# Tuning a nanobody against the phosphatase SixA

The target is the phosphohistidine phosphatase SixA from Rhodospirillales.

Target sequence: MSSMRLYLVRHGLALTKDENPDRPLSDQGQKDVKRMASFLGRAGVRVSRVIHSEILRAQQTAMHLSAVIGPGRIVEEMRDLKPSSRLDSLVQAASGWTEDTLVVGHDPFMSRITSFLTAGDANAGVIAFDPGAVVCLERDPIITDKGGHWTILWHMSPILLSA

Starting nanobody, numbered sequentially rather than by an antibody scheme: EVQLVESGGGLVQPGRSLTLSCAASGFSLSTYDVGWYRQAPGKQRELVAAILKGNPLYADSVKGRFTISRDNAKNSIYLQMNSLRPEDTALYYCAAQNTRRGISYWGQGTQVTVSS

Structure prediction before any mutation:
Amino acid sequence: MSSMRLYLVRHGLALTKDENPDRPLSDQGQKDVKRMASFLGRAGVRVSRVIHSEILRAQQTAMHLSAVIGPGRIVEEMRDLKPSSRLDSLVQAASGWTEDTLVVGHDPFMSRITSFLTAGDANAGVIAFDPGAVVCLERDPIITDKGGHWTILWHMSPILLSA
Amino acid sequence: EVQLVESGGGLVQPGRSLTLSCAASGFSLSTYDVGWYRQAPGKQRELVAAILKGNPLYADSVKGRFTISRDNAKNSIYLQMNSLRPEDTALYYCAAQNTRRGISYWGQGTQVTVSS
């Protein structure tokens, strides 16, 4: 009996619009994401699919992570992963996934989707995402009461890795 | 009909330079994210450099030594490789990707061998 793991990631620290209108990852954001990728790789984390929002900083974050924990994978863009997107597209997609998947997006969406999947309430505030932080969820293989249940297995912030 | 063709590989001594070229035919590169990947024997293919929506991104192992560029008028992608090391020995692939449409095109690769 294998459980599906979902890794929810907030993109790394990005430049401001004034610095660069495309808001790519900052040097610090790249460092943080690369450090996180190395940590996850050493811990044996591997994923079959890496998904990102259409926004450059999420794509860059996904590329760095995929290079280590999703080798050989082309990252995939998914709609409705922007900061204020509705949750239902990701909830629907994730209900059908059978292989471990990593999704890169934004706050408050990432906090809201995590709260919804675990507590059934998008506003429950169960987790705070620093830029580049990762939350690992595991789906209960027995679905009760109108959907799958997800448990937080762990949460890691780049701030903790720099110490 | 759609092709990416790499060229410019070869045998070089450590510390020397090479320029790889990748010519696209059958489609326009202008709407694609582009990149160079490499695969050494017995290893997985790894990202070397990419341009994502006009923003360059480099693997740590090549940062400061390699430069990716594109010329949309020539429908081509380039990789300038300076200060080559034996660990840069690999088959180098060019790729063009549109992740929104789920499209990836890959070249067949050009061999770079860095040895004394």
């Amino acid at each position: 009996m294998s459980s599906m793991r979902l890794y929810l990631v907030r993109h790394g620290l990005a430049l401001t619009k004034d610095e660069n209108p495309d808001r790519p990852l900052s040097d610090q954001g790249q460092k943080d994401v690369k450090r996180m990728a190395s940590f996850l790789g050493r811990a044996g984390v591997r994923v079959s699919r890496v998904i990102h929002s259409e926004i450059l900083r999420a794509q860059q974050t996904a590329m760095h992570l995929s290079a280590v924990i999703g080798p050989g994978r082309i990252v995939e863009e998914m709609r409705d992963l922007k900061p204020s997107s509705r949750l239902d597209s990701l909830v629907q997609a994730a209900s059908g996934w059978t292989e471990d998947t990593l999704v890169v997006g934004h706050d408050p969406f990432m906090s809201r989707i995590t709260s919804f999947l675990t507590a059934g309430d998008a506003n429950a505030g169960v987790i705070a995402f620093d830029p580049g932080a990762v939350v690992c969820l595991e789906r209960d293989p027995i679905i009760t009461d109108k959907g799958g249940h997800w448990t937080i297995l762990w949460h890691m912030s780049p701030i903790l890795l720099s110490a | 009909e759609v092709q990416l063709v790499e060229s410019g590989g070869g045998l070089v001594q450590p510390g020397r330079s090479l320029t790889l070229s990748c010519a696209a035919s059958g489609f326009s590169l202008s709407t694609y994210d582009v990149g160079w990947y490499r695969q050494a024997p017995g290893k997985q293919r790894e990202l070397v450099a990419a341009i994502l929506k006009g923003n360059p991104l480099y693997a740590d192992s090549v940062k400061g030594r390699f430069t990716i560029s594109r010329d949309n008028a020539k429908n081509s992608i380039y990789l300038q490789m300076n200060s080559l090391r034996p660990e840069d020995t690999a088959l180098y692939y060019c790729a063009a990707q549109n992740t929104r449409r789920g499209i990836s095109y890959w070249g067949q690769g050009t061999q770079v061998t860095v040895s004394s």

All structures and outcomes here are computed predictions, not laboratory measurements.

## Mutant 1: R100H

Q: Suppose R100H is introduced into the binder. What happens to its predicted binding?

A: Probably little change. In the binder's CDR3 loop, Arg100 forms a salt bridge with target Glu77. Histidine offers a hydrogen bond instead, which suggests that a full positive charge is dispensable here. The starting design stays.

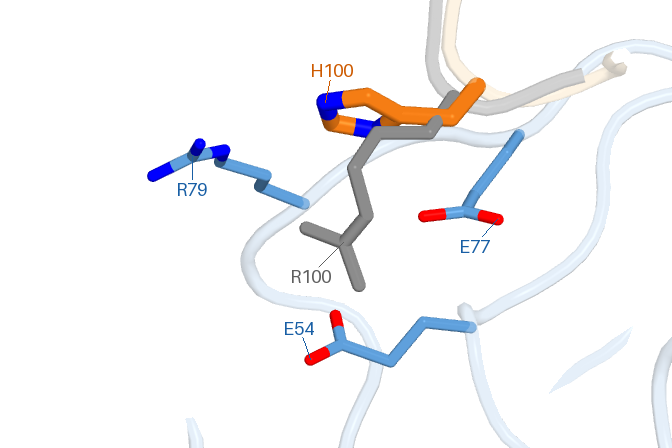
R100H beside target Glu54, Glu77 and Arg79, with the old side chain in gray, the new one in orange and target residues in blue. Throughout, dashed lines are the polar contacts of just the one model drawn; the text counts only contacts that most of the models share.

## Mutant 2: N55H/S104Q

Q: What is the verdict on N55H/S104Q: tighter, looser or the same?

A: Tighter, by prediction. In CDR2, His55 keeps asparagine's contacts with target Pro24 and Leu56 and adds a hydrogen bond to target Asp22. In CDR3, the longer Gln104 rests against target Ile74, which serine only grazed.

Elsewhere, binder Tyr37 also meets that isoleucine, while binder Gln44, Thr99 and Arg100 ease away from target Pro71, Val75 and Glu77, respectively. Thr99 now hydrogen-bonds to that glutamate. Extra reach may help at either replaced position, but the effects cannot be separated. Both replacements carry forward.

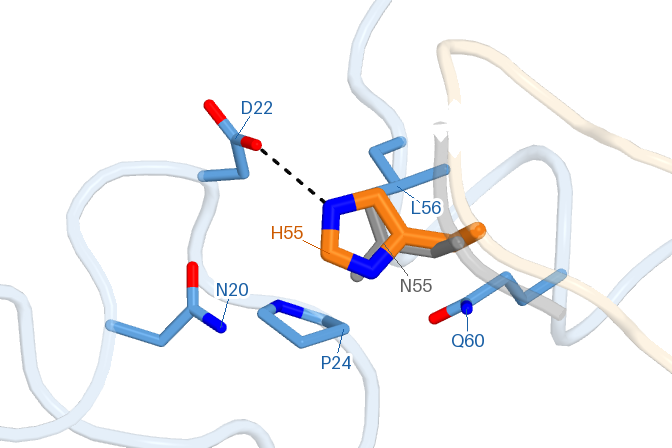
N55H with target Asn20, Asp22, Pro24, Leu56 and Gln60.

## Mutant 3: R100S

Q: Does the R100S mutant lose affinity for the target?

A: No, it is predicted to gain affinity. In the best design so far, binder Arg100 only brushes target Glu77 and Arg79. Serine also makes little contact, while binder Gln44 returns to target Pro71. Removing a flexible positive side chain near the target's arginine may help, though the local contacts do not establish this. Ser100 is kept.

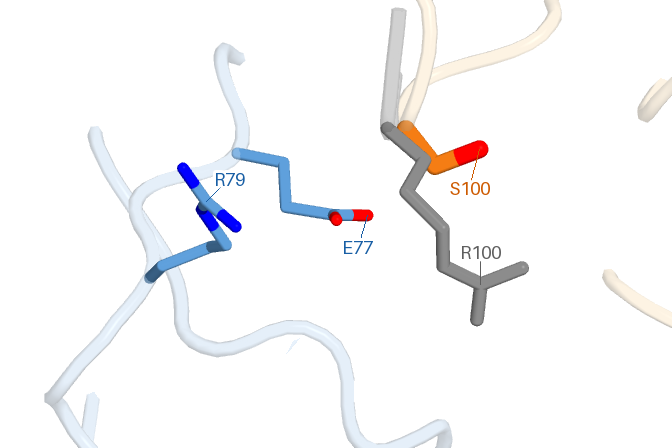
R100S with target Glu77 and Arg79.

## Mutant 4: S100G

Q: Is the S100G mutant a stronger binder?

A: No, it is expected to bind about as well. Serine skims target Glu77, and glycine skims both that residue and target Arg79. The serine hydroxyl apparently contributes little. The binder retains Ser100.

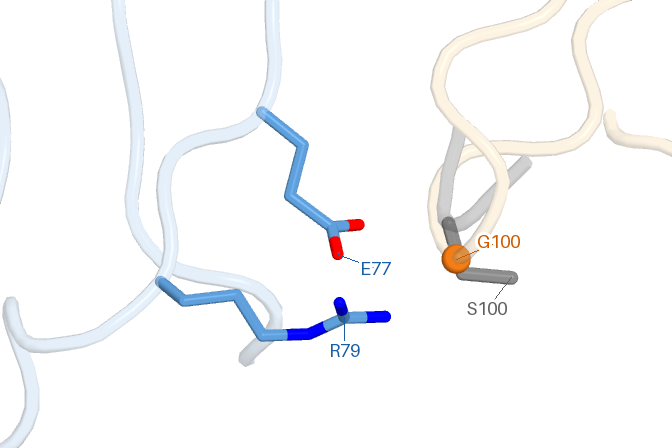
S100G with target Glu77 and Arg79.

## Mutant 5: L57M/I103V

Q: Briefly, what does L57M/I103V do to binding?

A: It has essentially no predicted effect. In CDR2, Leu57 lies against Gln60, Met63 and His64 on a target helix. Methionine, similarly hydrophobic, keeps the Met63 and His64 contacts. CDR3 position 103 has no lasting contact with the target as either isoleucine or valine. Neither replacement is kept.

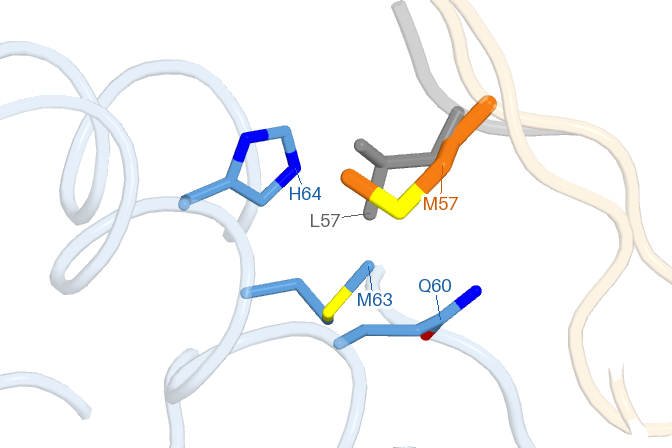
L57M with target Gln60, Met63 and His64.

## Mutant 6: L52N/T99I

Q: Suppose the binder receives L52N/T99I. How does its binding respond?

A: It is predicted to weaken greatly. CDR2's Leu52 covers target Gln59, Gln60 and Met63. Asparagine loses the Gln60 contact and puts a polar amide beside the methionine. In CDR3, Ile99 touches target His52, Gln59 and Glu77, but lacks the hydroxyl that threonine offers the glutamate. Binder Gln44 also switches from target Pro71 to Ser38. Either replacement could be responsible, and both are dropped.

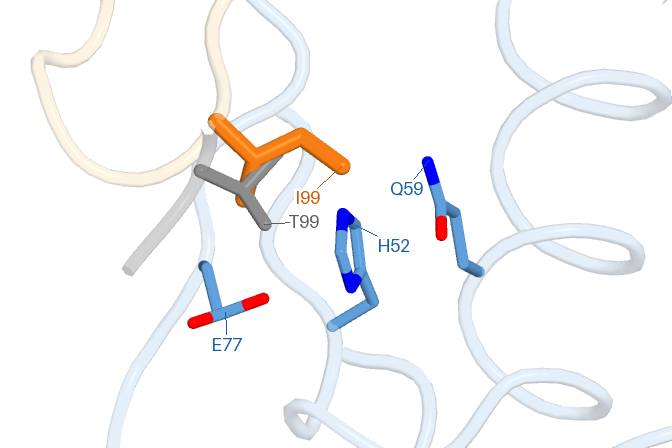
T99I with target His52, Gln59 and Glu77.

## Mutant 7: Q104L

Q: Tighter, looser or the same with Q104L?

A: Looser, as modelled. Leucine sits against target Ile74 as glutamine does, but binder Gln44 loses its packing and backbone hydrogen bond with target Pro71. A greasier side chain is evidently not enough here, although the contact at position 104 itself does not explain the decline. Gln104 stays in the binder.

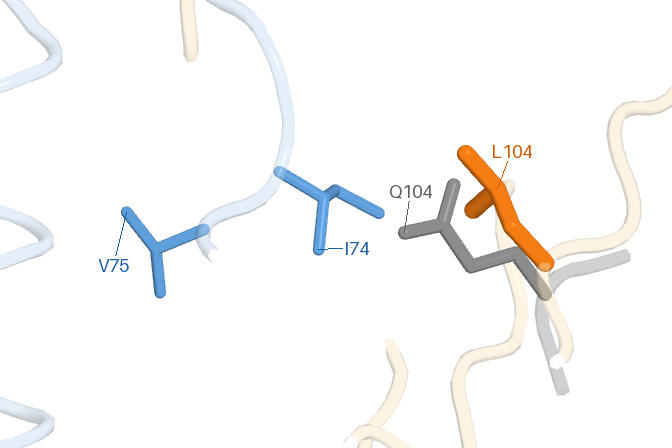
Q104L with target Ile74 and Val75.

## Mutant 8: H55N/T99V

Q: Does the H55N/T99V mutant lose affinity?

A: Yes, predicted affinity falls sharply. Returning binder position 55 to asparagine preserves contact with target Pro24 and Leu56 but removes the hydrogen bond to Asp22. Binder Val99 has roughly threonine's shape and still touches target Glu77, yet its side chain cannot hydrogen-bond. Binder Gln44's bond to the target backbone goes too. Lost polar pairing is a plausible cause, with each replacement's share unknown. Neither is kept.

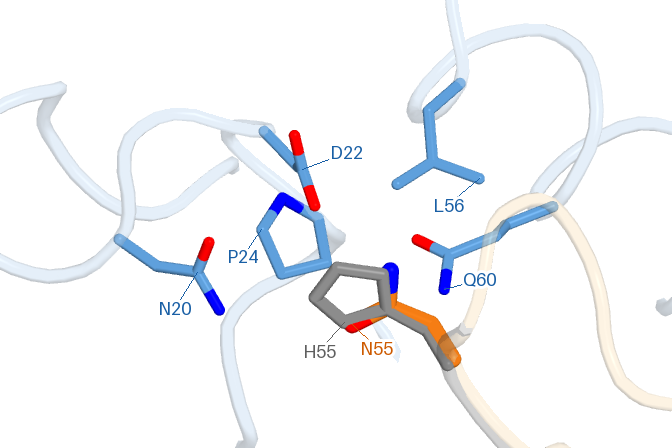
H55N with target Asn20, Asp22, Pro24, Leu56 and Gln60.

## Mutant 9: S100T

Q: Does S100T make a stronger binder?

A: No, computed binding is about the same. Like serine, threonine makes only glancing contact with target Glu77, and it also grazes target Arg79. This position seems to accept various small residues. The best design so far is unchanged.

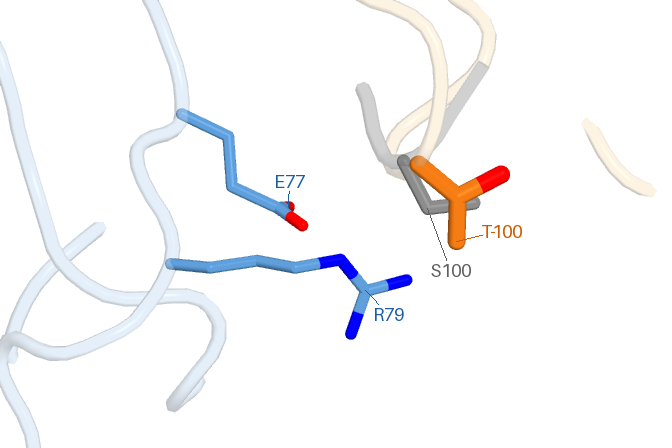
S100T with target Glu77 and Arg79.

## Mutant 10: G54S/Q104S

Q: In short, how does G54S/Q104S affect binding?

A: It severely impairs predicted binding. CDR2 position 54 has no persistent target contact before or after, though replacing glycine could strain the loop. Binder Ser104 still reaches target Ile74, but binder Tyr37 leaves that residue and binder Gln44 leaves target Pro71. Glutamine may support this arrangement better than serine does, but the paired change leaves the cause open. Both replacements are discarded.

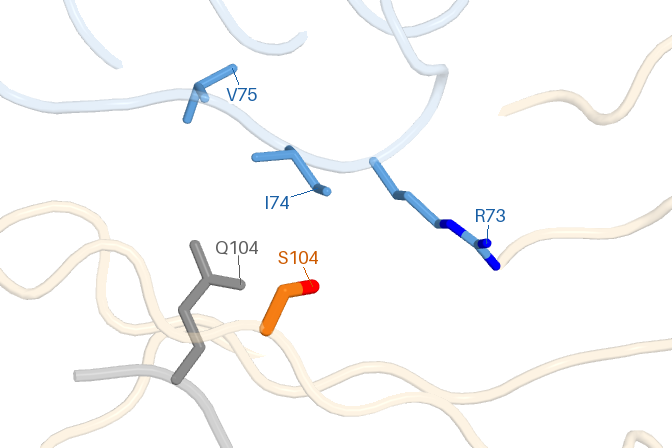
Q104S with target Arg73, Ile74 and Val75.

## Mutant 11: A95G

Q: Suppose A95G goes into the binder. What becomes of its binding?

A: It is expected to weaken. Ala95, at the base of CDR3, lightly touches target Ile74, and glycine gives up even that. Binder Tyr37 moves from target Ile74 to Arg73, binder Arg45 comes close to that same positive residue, and binder Gln44 releases target Pro71. Alanine's methyl group may help hold this region in shape, and Ala95 is retained.

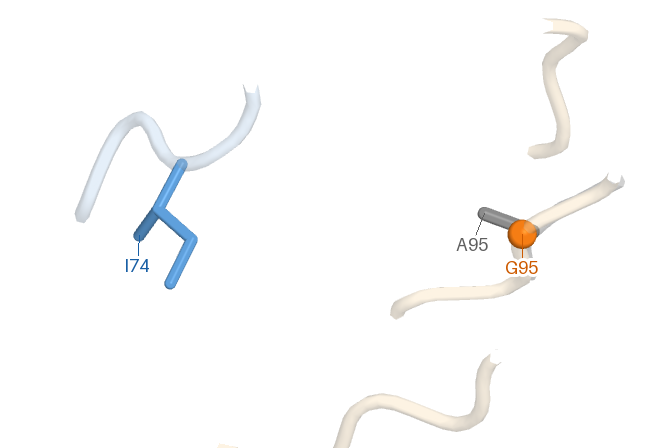
A95G with target Ile74.

## Mutant 12: D33I

Q: What is the call on D33I: tighter, looser or unchanged?

A: Much looser, according to the prediction. In CDR1, Asp33 hydrogen-bonds to Gln59 on the target helix. Isoleucine hardly reaches that residue and has no polar group to offer its amide, which probably contributes to the loss. Binder Lys53 gains a hydrogen bond to the backbone of target Glu54, while binder Gln44 parts from target Pro71. Asp33 stays.

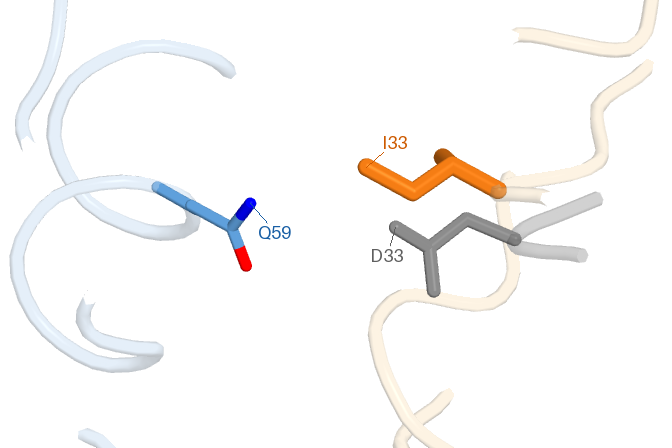
D33I with target Gln59.

## Mutant 13: L57D

Q: Does the L57D mutant give up any affinity?

A: No, modelled affinity is roughly preserved. Aspartate still touches target Gln60, but trades leucine's packing against target Met63 and His64 for hydrogen bonds to Gln30 and His64. The nanobody shifts, taking its Tyr37 from target Ile74 to Ala67 and its Gln44 from target Pro71 to Ser38. The new contacts appear to offset those lost. The binder keeps Leu57.

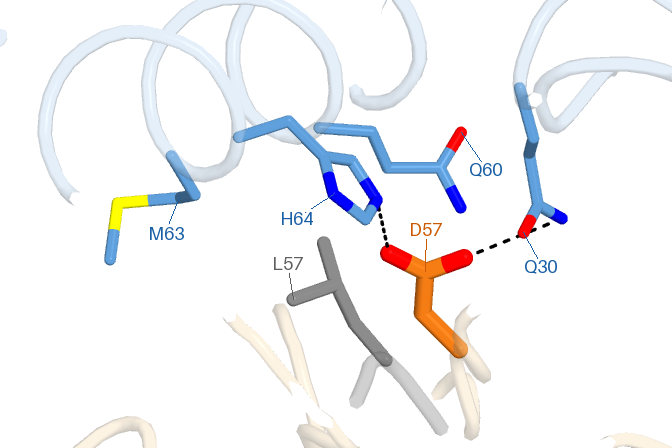
L57D with target Gln30, Gln60, Met63 and His64.

## Mutant 14: D33E

Q: Is the D33E mutant a stronger binder?

A: No, it is predicted to be weaker. Glutamate preserves the charge and the hydrogen bond to target Gln59. As with isoleucine, however, binder Lys53 bonds to the backbone of target Glu54 and binder Gln44 loses target Pro71. The extra length may nudge the interface out of position, suggesting that size matters alongside polarity. Asp33 remains.

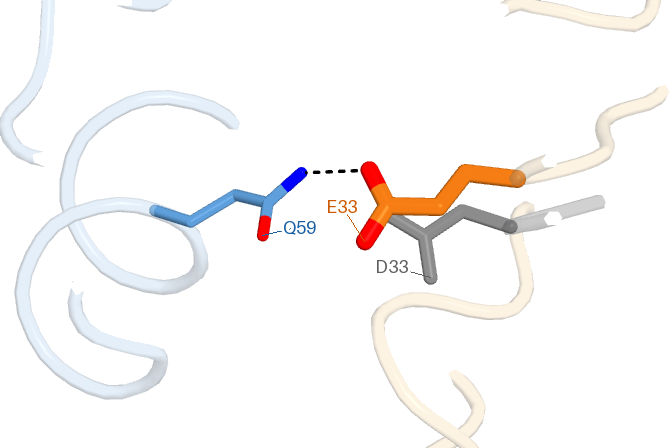
D33E with target Gln59.

## Mutant 15: Q97F

Q: Briefly, what does Q97F mean for binding?

A: It improves predicted binding. CDR3's Gln97 touches target Ile74 and hydrogen-bonds to the backbone of target Val75. Phenylalanine forfeits the bond but sets a broad nonpolar ring against the isoleucine, plausibly a better match. Binder Thr99 also gains contact with target His52, and the backbone of binder Ser100 hydrogen-bonds to target Glu77. Phe97 is kept.

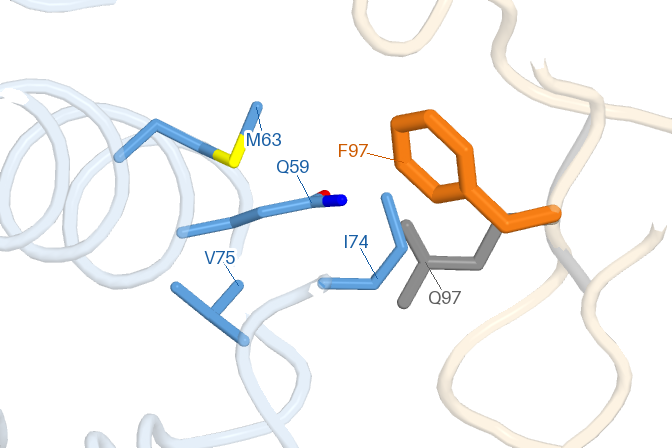
Q97F with target Gln59, Met63, Ile74 and Val75.

## What SixA wants from a binder

The best design overall carries N55H/Q97F/R100S/S104Q. It is predicted to bind far better than the starting nanobody, and its interface is modelled with confidence.

Final sequence: EVQLVESGGGLVQPGRSLTLSCAASGFSLSTYDVGWYRQAPGKQRELVAAILKGHPLYADSVKGRFTISRDNAKNSIYLQMNSLRPEDTALYYCAAFNTSRGIQYWGQGTQVTVSS

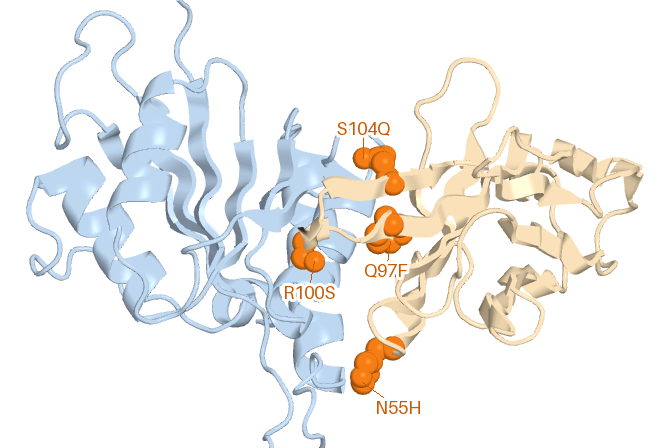
The final complex, with the target in pale blue, the binder in pale orange and side chains that differ from the start as orange spheres.

The predictions favor a close fit around the target's loop residue Ile74, supplied by the binder's aromatic Tyr37, Phe97 and Trp106 together with Gln104. Along the target helix, they favor designs with binder Leu47 and Leu52 against target Met63, and a short, polar Asp33 joining binder Lys53 at target Gln59.

The favored designs also offer hydrogen bonds to the target's acids, from binder His55 to Asp22 and from binder Thr99 to Glu77, while binder Asp60 pairs with target Lys34. A small residue suits binder position 100, and position 57 tolerates leucine, methionine or aspartate. Binder Gln44's hold on target Pro71 slips in every mutant predicted to be weaker, but also in the neutral L57D, so it may not be essential.

The predictions argue against isoleucine or glutamate at binder position 33, glycine at 95 and leucine at 104. They also suggest caution about making position 52 polar, removing the hydrogen bonds at 55 and 99, or placing serine at 54 or 104, though that evidence comes only from paired replacements.